Target: intracellular proteinase inhibitor from Bacillaceae: MLPLIFSCLFMFSSFSSMTGEILHYLNSGEEATLINETFRVMQVNGENGKYVVTGESRTKNGHFYYVVEDGHNELVSEKQVHTKAVFPSWSTFRLEVNIPERDLPENGAVILYLFERNKEGQIINGLPVKLETIQQS

Starting nanobody (both chains are numbered sequentially): QVQLQESGGGLVQAGGSLRLSCVASGRISSVDIMVWFRQAPGKERKFVAAIYWKFLYYAESVKGRFTISRDNAKNTVHLQMNSLKPEDTAVYYCHSVSMATDAHYWGKGTQVTVSS

Folding the sequences together gives this model.
């Protein structure tokens, strides 16, 4: 149990170096906001359109949303995920993301966005998660 | 290879408004991170605002007064600055981070001076 938790932190840092750099960059500002107040991504696995993302969330209203985009196309339309616990309690989540290979970009990043919506429907508490960088050799 | 050019700076009275623009010469996608920083004379560069996809982030000192926005069709990011204060005086820099390549790009900056 404990060794796996430490491995998840290491893997998260190694695998999501770009995401970690973004969060560090934003948090190192004079008045940085806590971007991960709602989400903790522990593992991102997969390739070629088949991904598994595990982590924890503490949503205010018992659900969160995700989309997957590559900067030009919406690869997975917004989906709702129900959680068993609400803020301040953490709930685990496991997302299976499947994108047909024909829909993947030839070159570029495939990004999962995790977020909540407020009562006005506005996106809040977002976290980008890089699933894969695709480069045609 | 992306080149960034800021514009819209100038001298303004306290309480006034300015709109900064940052135009990219290369391709920018909606997943790339666009950031505004500012640097006052003799001080460290400080985060002001960021936009990526539909997520918006602001430094606490500008929240409610500044608005970041992006026009991907024109490869342009804007910073609308309202209710300006003398402490907002700085060179404002546009910054881009490519999510695909991890490349970082900086503009040359635009001066904003807010007089009391």
């Amino acid at each position: 149990m404990l060794p796996l938790i430490f491995s998840c932190l290491f893997m998260f840092s190694s695998f999501s170096s770009m995401t970690g750099e973004i969060l560090h960059y934003l948090n190192s500002g004079e008045e940085a906001t806590l971007i991960n107040e709602t989400f903790r991504v522990m593992q991102v696995n997969g390739e070629n359109g088949k991904y598994v993302v595990t982590g924890e969330s503490r949503t205010k209203n018992g659900h969160f949303y995700y989309v997957v985009e590559d900067g030009h196309n919406e690869l997975v339309s917004e989906k709702q995920v129900h959680t068993k616990a609400v803020f301040p309690s953490w709930s685990t989540f496991r997302l299976e993301v499947n994108i047909p290979e024909r829909d993947l970009p030839e070159n570029g990043a495939v990004i999962l966005y995790l977020f909540e919506r407020n009562k006005e429907g506005q996106i809040i508490n977002g976290l980008p998660v890089k699933l894969e960088t695709i480069q045609q050799s | 290879q992306v080149q960034l050019q800021e514009s819209g700076g100038g001298l303004v009275q306290a309480g006034g408004s300015l709109r900064l623009s940052c135009v990219a010469s290369g391709r920018i996608s909606s997943v790339d991170i666009m950031v505004w920083f500012r640097q006052a004379p003799g001080k460290e560069r400080k985060f002001v605002a960021a936009i990526y996809w539909k997520f918006l982030y602001y430094a606490e000192s500008v929240k409610g007064r500044f608005t970041i926005s992006r026009d991907n069709a024109k490869n342009t990011v804007h910073l609308q600055m309202n209710s300006l204060k003398p402490e907002d005086t700085a060179v404002y820099y546009c910054h881009s981070v490519s999510m695909a390549t991890d490349a970082h790009y900086w503009g040359k900056g635009t001066q904003v001076t807010v007089s009391s």

All structures and binding outcomes here are computed predictions, not measurements.

## A50L/F55G

A50L/F55G is predicted to bind more weakly than the starting design. In the nanobody's CDR2, Ala50 only grazes target Leu26, while Phe55 lies against target Tyr113, Phe115, Ile123, Gly126 and Leu127. Glycine has no side chain to cover that largely hydrophobic patch, a plausible cost, but the variant cannot be placed reliably and Leu50 may contribute. The starting design remains the template for further mutations.

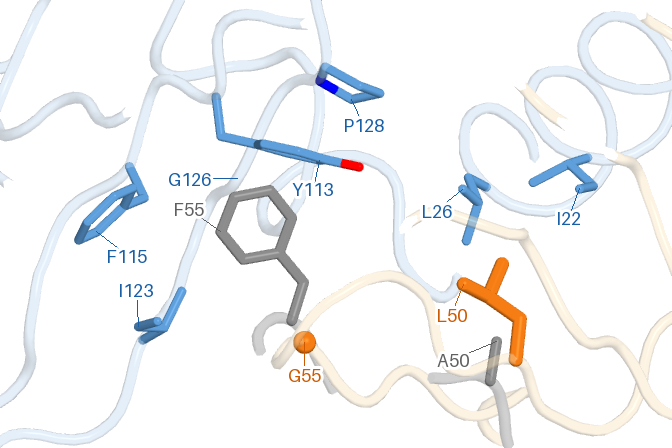
F55G and A50L near target Leu26, Tyr113 and Phe115, with old side chains gray, new ones orange and target residues blue. Throughout, dashed lines are the polar contacts of just the one model drawn; only those that persist from model to model count as bonds in the text.

## K54L/D102E

K54L/D102E is expected to impair binding and is dropped. Lys54 in CDR2 rests on target Ile123, and Asp102 in CDR3 touches target Met18 and forms a salt bridge with Lys130. Leucine keeps a nonpolar surface and glutamate keeps the charge, so the loss has no obvious cause, and there is no trustworthy pose to inspect.

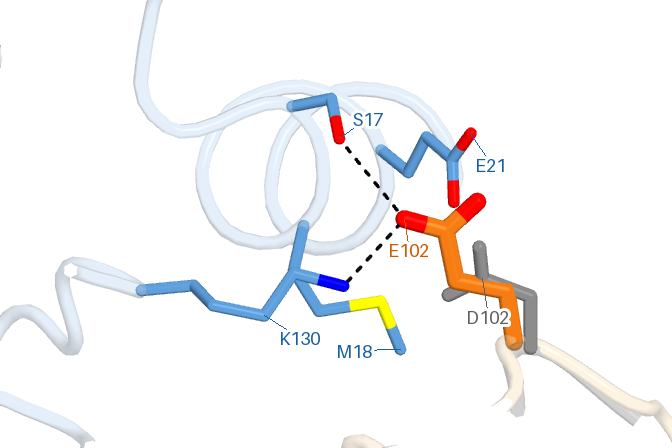
D102E beside target Met18, Glu21 and Lys130.

## V35I/W53K

The V35I/W53K variant is predicted to bind far more weakly than the template and is discarded. Val35 in CDR1 has no consistent contact, whereas Trp53 in CDR2 covers target Val67, Glu69, Tyr113, Phe115 and Ile123 and hydrogen-bonds to Glu69. The new pose is uncertain. Lysine could pair with Glu69, but is probably a poor substitute for a broad ring on this surface.

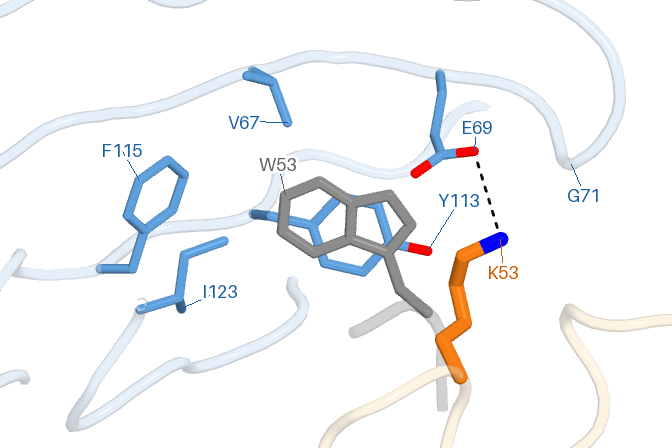
W53K among target Val67, Glu69, Tyr113 and Phe115.

## V31I/M99L

With V31I/M99L, predicted affinity decreases, and the template stays. Val31 in CDR1 fits against target Asp70, Gly71, Ile111 and Tyr113. Met99 in CDR3 contacts target Met18 and Ile111, and its backbone hydrogen-bonds to Lys130. Both replacements are hydrophobic, which suggests that shape matters near Ile111, although no dependable pose shows which one fits badly.

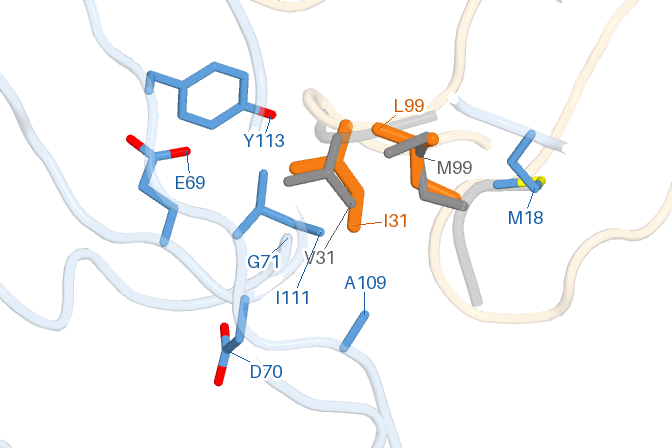
M99L and V31I around target Met18, Ile111 and Tyr113.

## S30N/S98W

For S30N/S98W, modelled binding goes up, and the variant becomes the template. In CDR1, Ser30 hydrogen-bonds to the backbone of target Gly71, while Asn30 merely brushes Gly71 and Tyr113. In CDR3, Ser98 grazes target Met18, and Trp98 finds no lasting partner. The nanobody shifts on the target, and these contacts do not explain the gain.

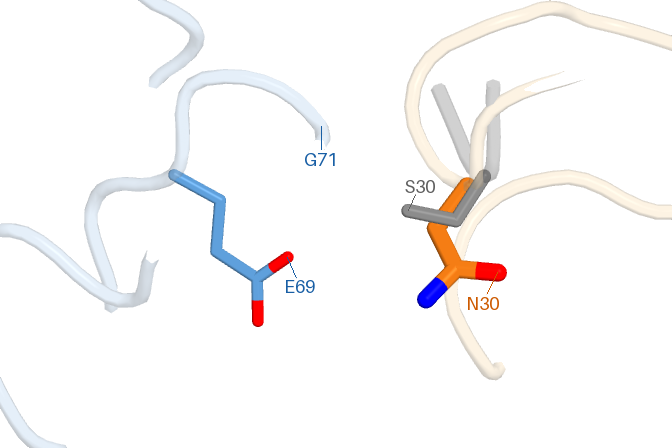
S30N next to target Glu69 and Gly71.

## V31L/F55H

V31L/F55H is predicted to impair binding severely and is not kept. It alters both Val31, against target Asp70, Gly71, Ile111 and Tyr113, and Phe55, against target Tyr113, Phe115, Ile123 and Gly126. No reliable pose emerges. Leucine may crowd the first site, and histidine, though aromatic, may be too small and polar for the second.

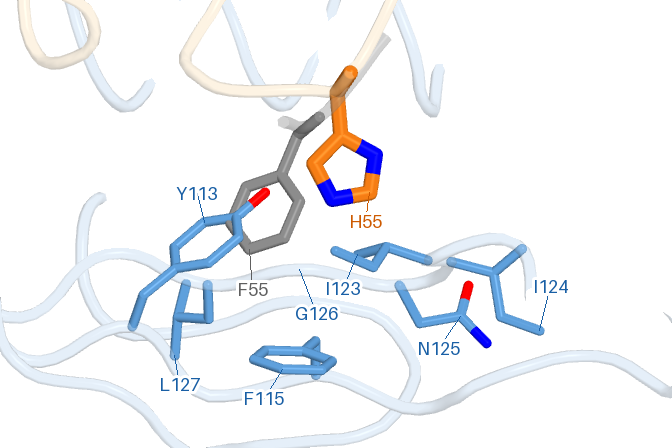
F55H facing target Tyr113, Phe115, Ile123 and Gly126.

## Y52P/W53Y

The Y52P/W53Y variant is expected to bind on par with the template, which is retained. In CDR2, Tyr52 contacts target Tyr113 and Pro128 and hydrogen-bonds to the Gly126 backbone, whereas Pro52 only skims Pro128. Tyr53 keeps tryptophan's contacts with Val67, Glu69 and Tyr113, but loses Phe115, Ile123 and the Glu69 hydrogen bond.

The pose moves, perhaps compensating: Phe55 reaches target Leu127 and Pro128, and the Asn30 backbone hydrogen-bonds to Tyr113.

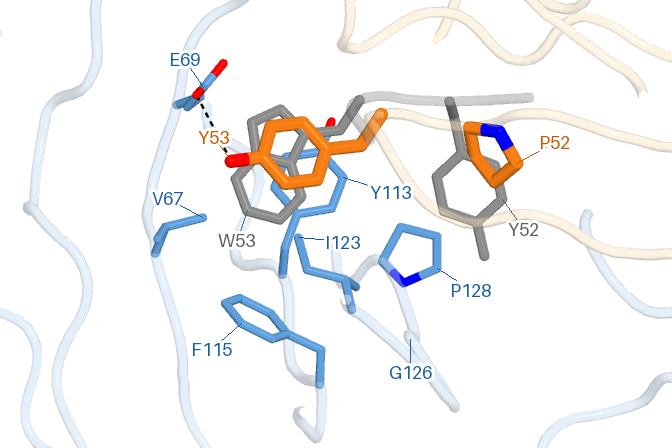
W53Y and Y52P near target Glu69, Tyr113 and Pro128.

## Y52I/V97L

Predicted affinity increases greatly with Y52I/V97L, making it the new template. Ile52 gives up tyrosine's hydrogen bond to target Gly126 but still contacts Tyr113 and Pro128. In CDR3, Val97 lies against target Met18, while Leu97 lightly touches Glu21 and Tyr25.

The pose shifts, and Phe55 again gains Leu127 and Pro128. A smaller residue 52 may let that ring settle in, with isoleucine preserving packing that proline loses, though Leu97 may share the credit.

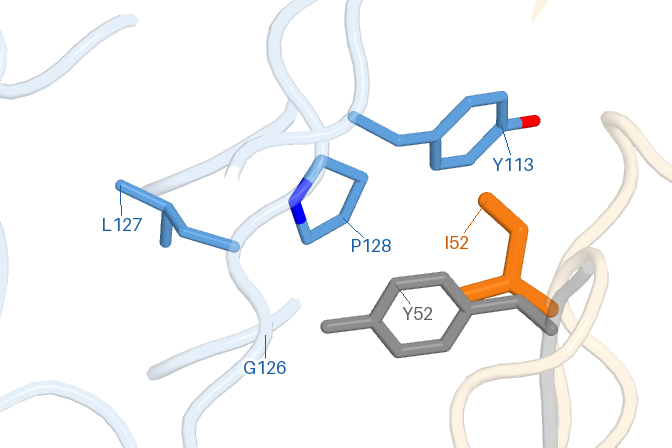
Y52I beside target Tyr113, Gly126 and Pro128.

## S29E/D102P

For S29E/D102P, computed binding goes down, so the template is unchanged. In CDR1, Glu29 trades serine's contact with target Gly71 for a hydrogen bond to His72. Pro102 cannot form aspartate's salt bridge with target Lys130, and in the altered pose the Met99 backbone also loses its bond to that lysine. Releasing Lys130 probably outweighs the new hydrogen bond.

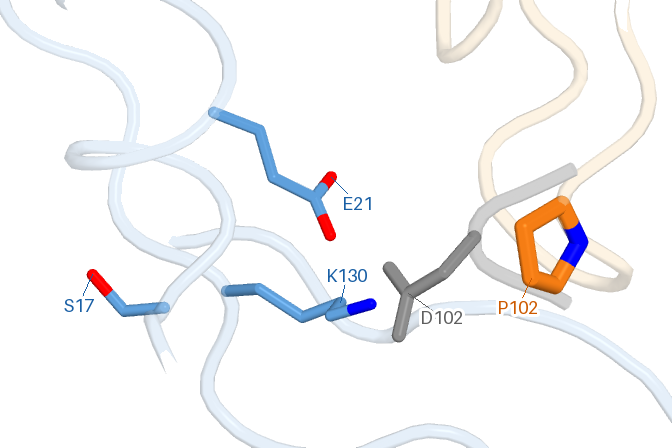
D102P near target Glu21 and Lys130.

## I33V/W98D

I33V/W98D is predicted to improve binding and is carried forward as the template. In CDR1, the shorter Val33 keeps only a trace of isoleucine's contact with target Ile22. Neither Trp98 nor Asp98 engages the target consistently.

The benefit may be indirect. Although Val31 loses target Gly71, Asn30 now lies against Gly108 and hydrogen-bonds to the backbones of Asp70 and Ala109, a bridging role that suits an amide side chain.

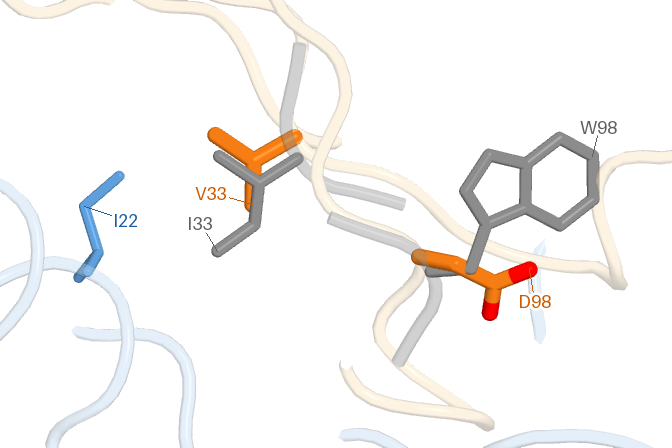
I33V and W98D, with target Ile22.

## F55L/Y57L

The F55L/Y57L variant is expected to bind far more weakly than the template and is set aside. Leu55 retains target Tyr113, Gly126 and Leu127 but loses Phe115, Ile123 and Pro128. In CDR2, Tyr57 rests on target Leu34 and hydrogen-bonds to the Gly126 backbone, whereas Leu57 contacts Ile35 instead. Framework Phe37 also leaves target Tyr25. Hydrophobicity alone seems unable to replace these rings' reach.

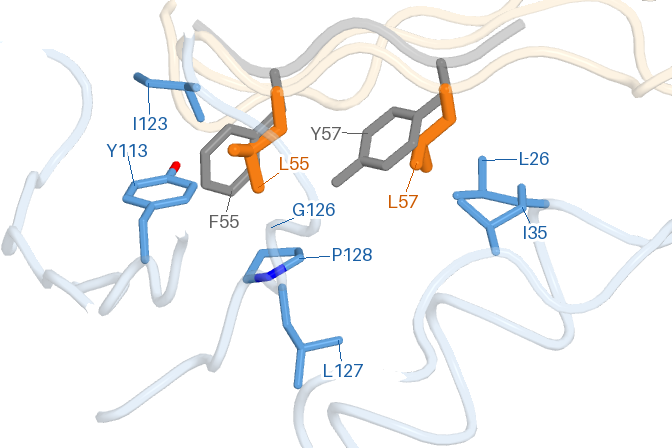
F55L and Y57L near target Ile35, Tyr113 and Gly126.

## Y57F/A100N

Modelled affinity falls sharply with Y57F/A100N, and the template stands. Lacking the hydroxyl, Phe57 only grazes target Gly126, and the Leu34 contact goes too. In CDR3, Ala100 sits against target Gly108 and Ala109, with a backbone hydrogen bond to Thr133. Asn100 keeps Gly108 and bonds to the Ala109 backbone, but loses Thr133.

In the shifted pose, Val31 regains Gly71 while Asn30 loses Asp70, Gly108 and Ala109. Either mutation could be responsible.

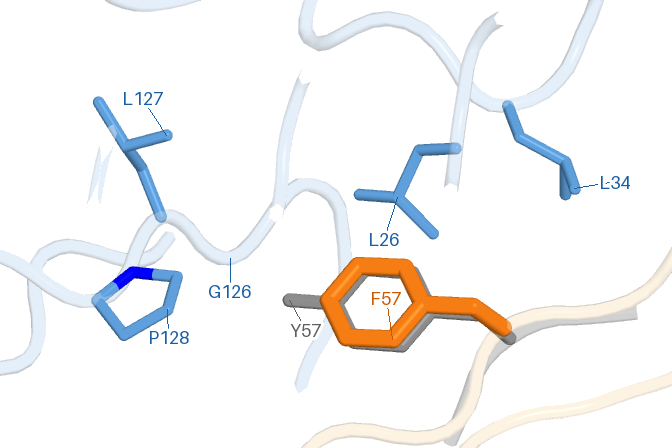
Y57F beside target Leu34 and Gly126.

## Y57R/D102T

For Y57R/D102T, predicted binding goes down steeply, and neither mutation is kept. Arg57 abandons target Leu34 and Gly126 and just brushes Phe10. Thr102, faintly touching target Asn27, removes a possible repulsion from Glu21 but also the Lys130 salt bridge.

As the nanobody moves, its Arg27 meets target His72, and Ser29 and Val31 meet Gly71, but Asn30 loses its bridge. These new contacts apparently cannot replace the lost polar anchors.

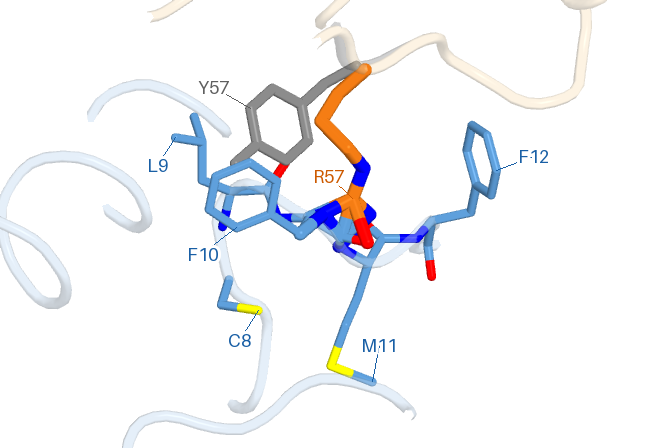
Y57R near target Leu9, Phe10 and Met11, with the old binder laid onto the new pose.

## N30T/V35I

N30T/V35I is expected to impair binding, leaving the template in place. Thr30 only skims target Glu69, Gly71 and Tyr113, probably being too short to bridge Asp70 and Ala109 as asparagine does. Val35 contacts target Tyr25 in this template, yet the larger Ile35 does not. Ser29 and Val31 pick up Gly71, while Ala100 loses its hydrogen bond to target Thr133.

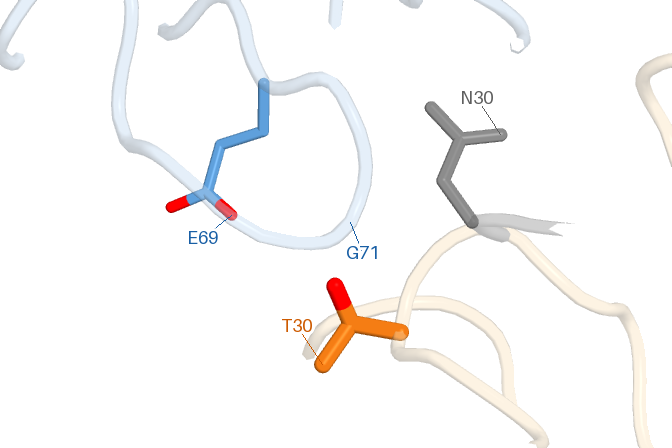
N30T near target Glu69 and Gly71, with the old binder laid onto the new pose.

## Y57N/L97F

The Y57N/L97F variant is predicted to bind more weakly than the template and is dropped. Asn57 is polar but apparently lacks tyrosine's reach, keeping neither target Leu34 nor the Gly126 hydrogen bond. Leu97 has no stable contact in this template, and Phe97 adds only a light touch on target Ser17. Asn30 again loses its bridge, contacting Gly71 instead.

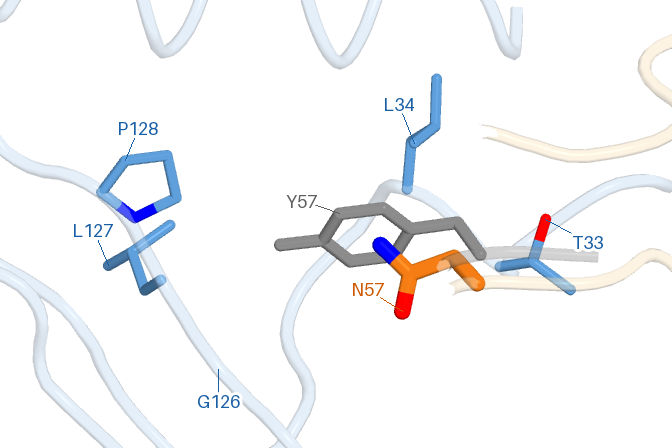
Y57N near target Leu34 and Gly126.

## What the target favors

The best design carries S30N/I33V/Y52I/V97L/S98D. It has a confidently modelled interface and is predicted to bind far better than the start.

Final sequence: QVQLQESGGGLVQAGGSLRLSCVASGRISNVDVMVWFRQAPGKERKFVAAIIWKFLYYAESVKGRFTISRDNAKNTVHLQMNSLKPEDTAVYYCHSLDMATDAHYWGKGTQVTVSS

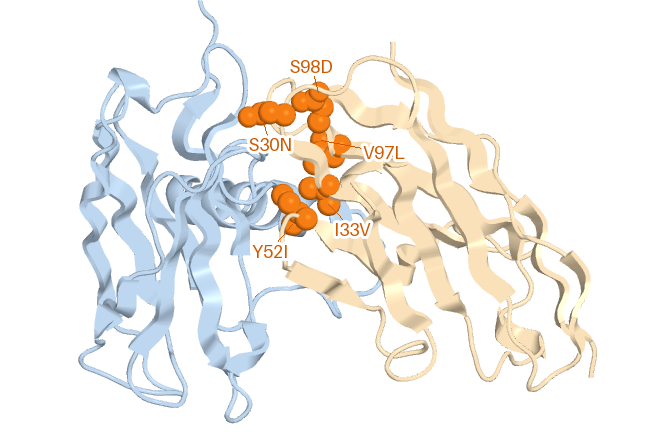
The final complex, with the target pale blue, the nanobody pale orange and side chains that differ from the start as orange spheres.

Since mutations come in pairs, individual preferences are inferred. The predictions favor aromatic CDR2 residues over target Tyr113, Phe115 and Ile123: phenylalanine at 55 and tryptophan at 53, where tyrosine is tolerated alongside Pro52. Position 52 suits a compact hydrophobe such as isoleucine. Tyr57 appears to need both ring and hydroxyl to span target Leu34 and Gly126.

In CDR1, they favor Asn30 bridging the target's Asp70 and Ala109 backbones, with valine at 31, 33 and 35. In CDR3, Met99 covers target Ile111, Ala100 fits against Gly108 and Ala109, and Asp102 pairs with Lys130. Leu97 and Asp98 accompany gains without steady contacts of their own. Nanobody Val35, Phe37, His95 and His104 gather around target Tyr25, and Phe47 covers Leu26 and Leu34.

The predictions argue against lysine at 53, enlarging Val31 or Val35, and replacing Phe55, Tyr57 or Asp102, even with close chemical relatives.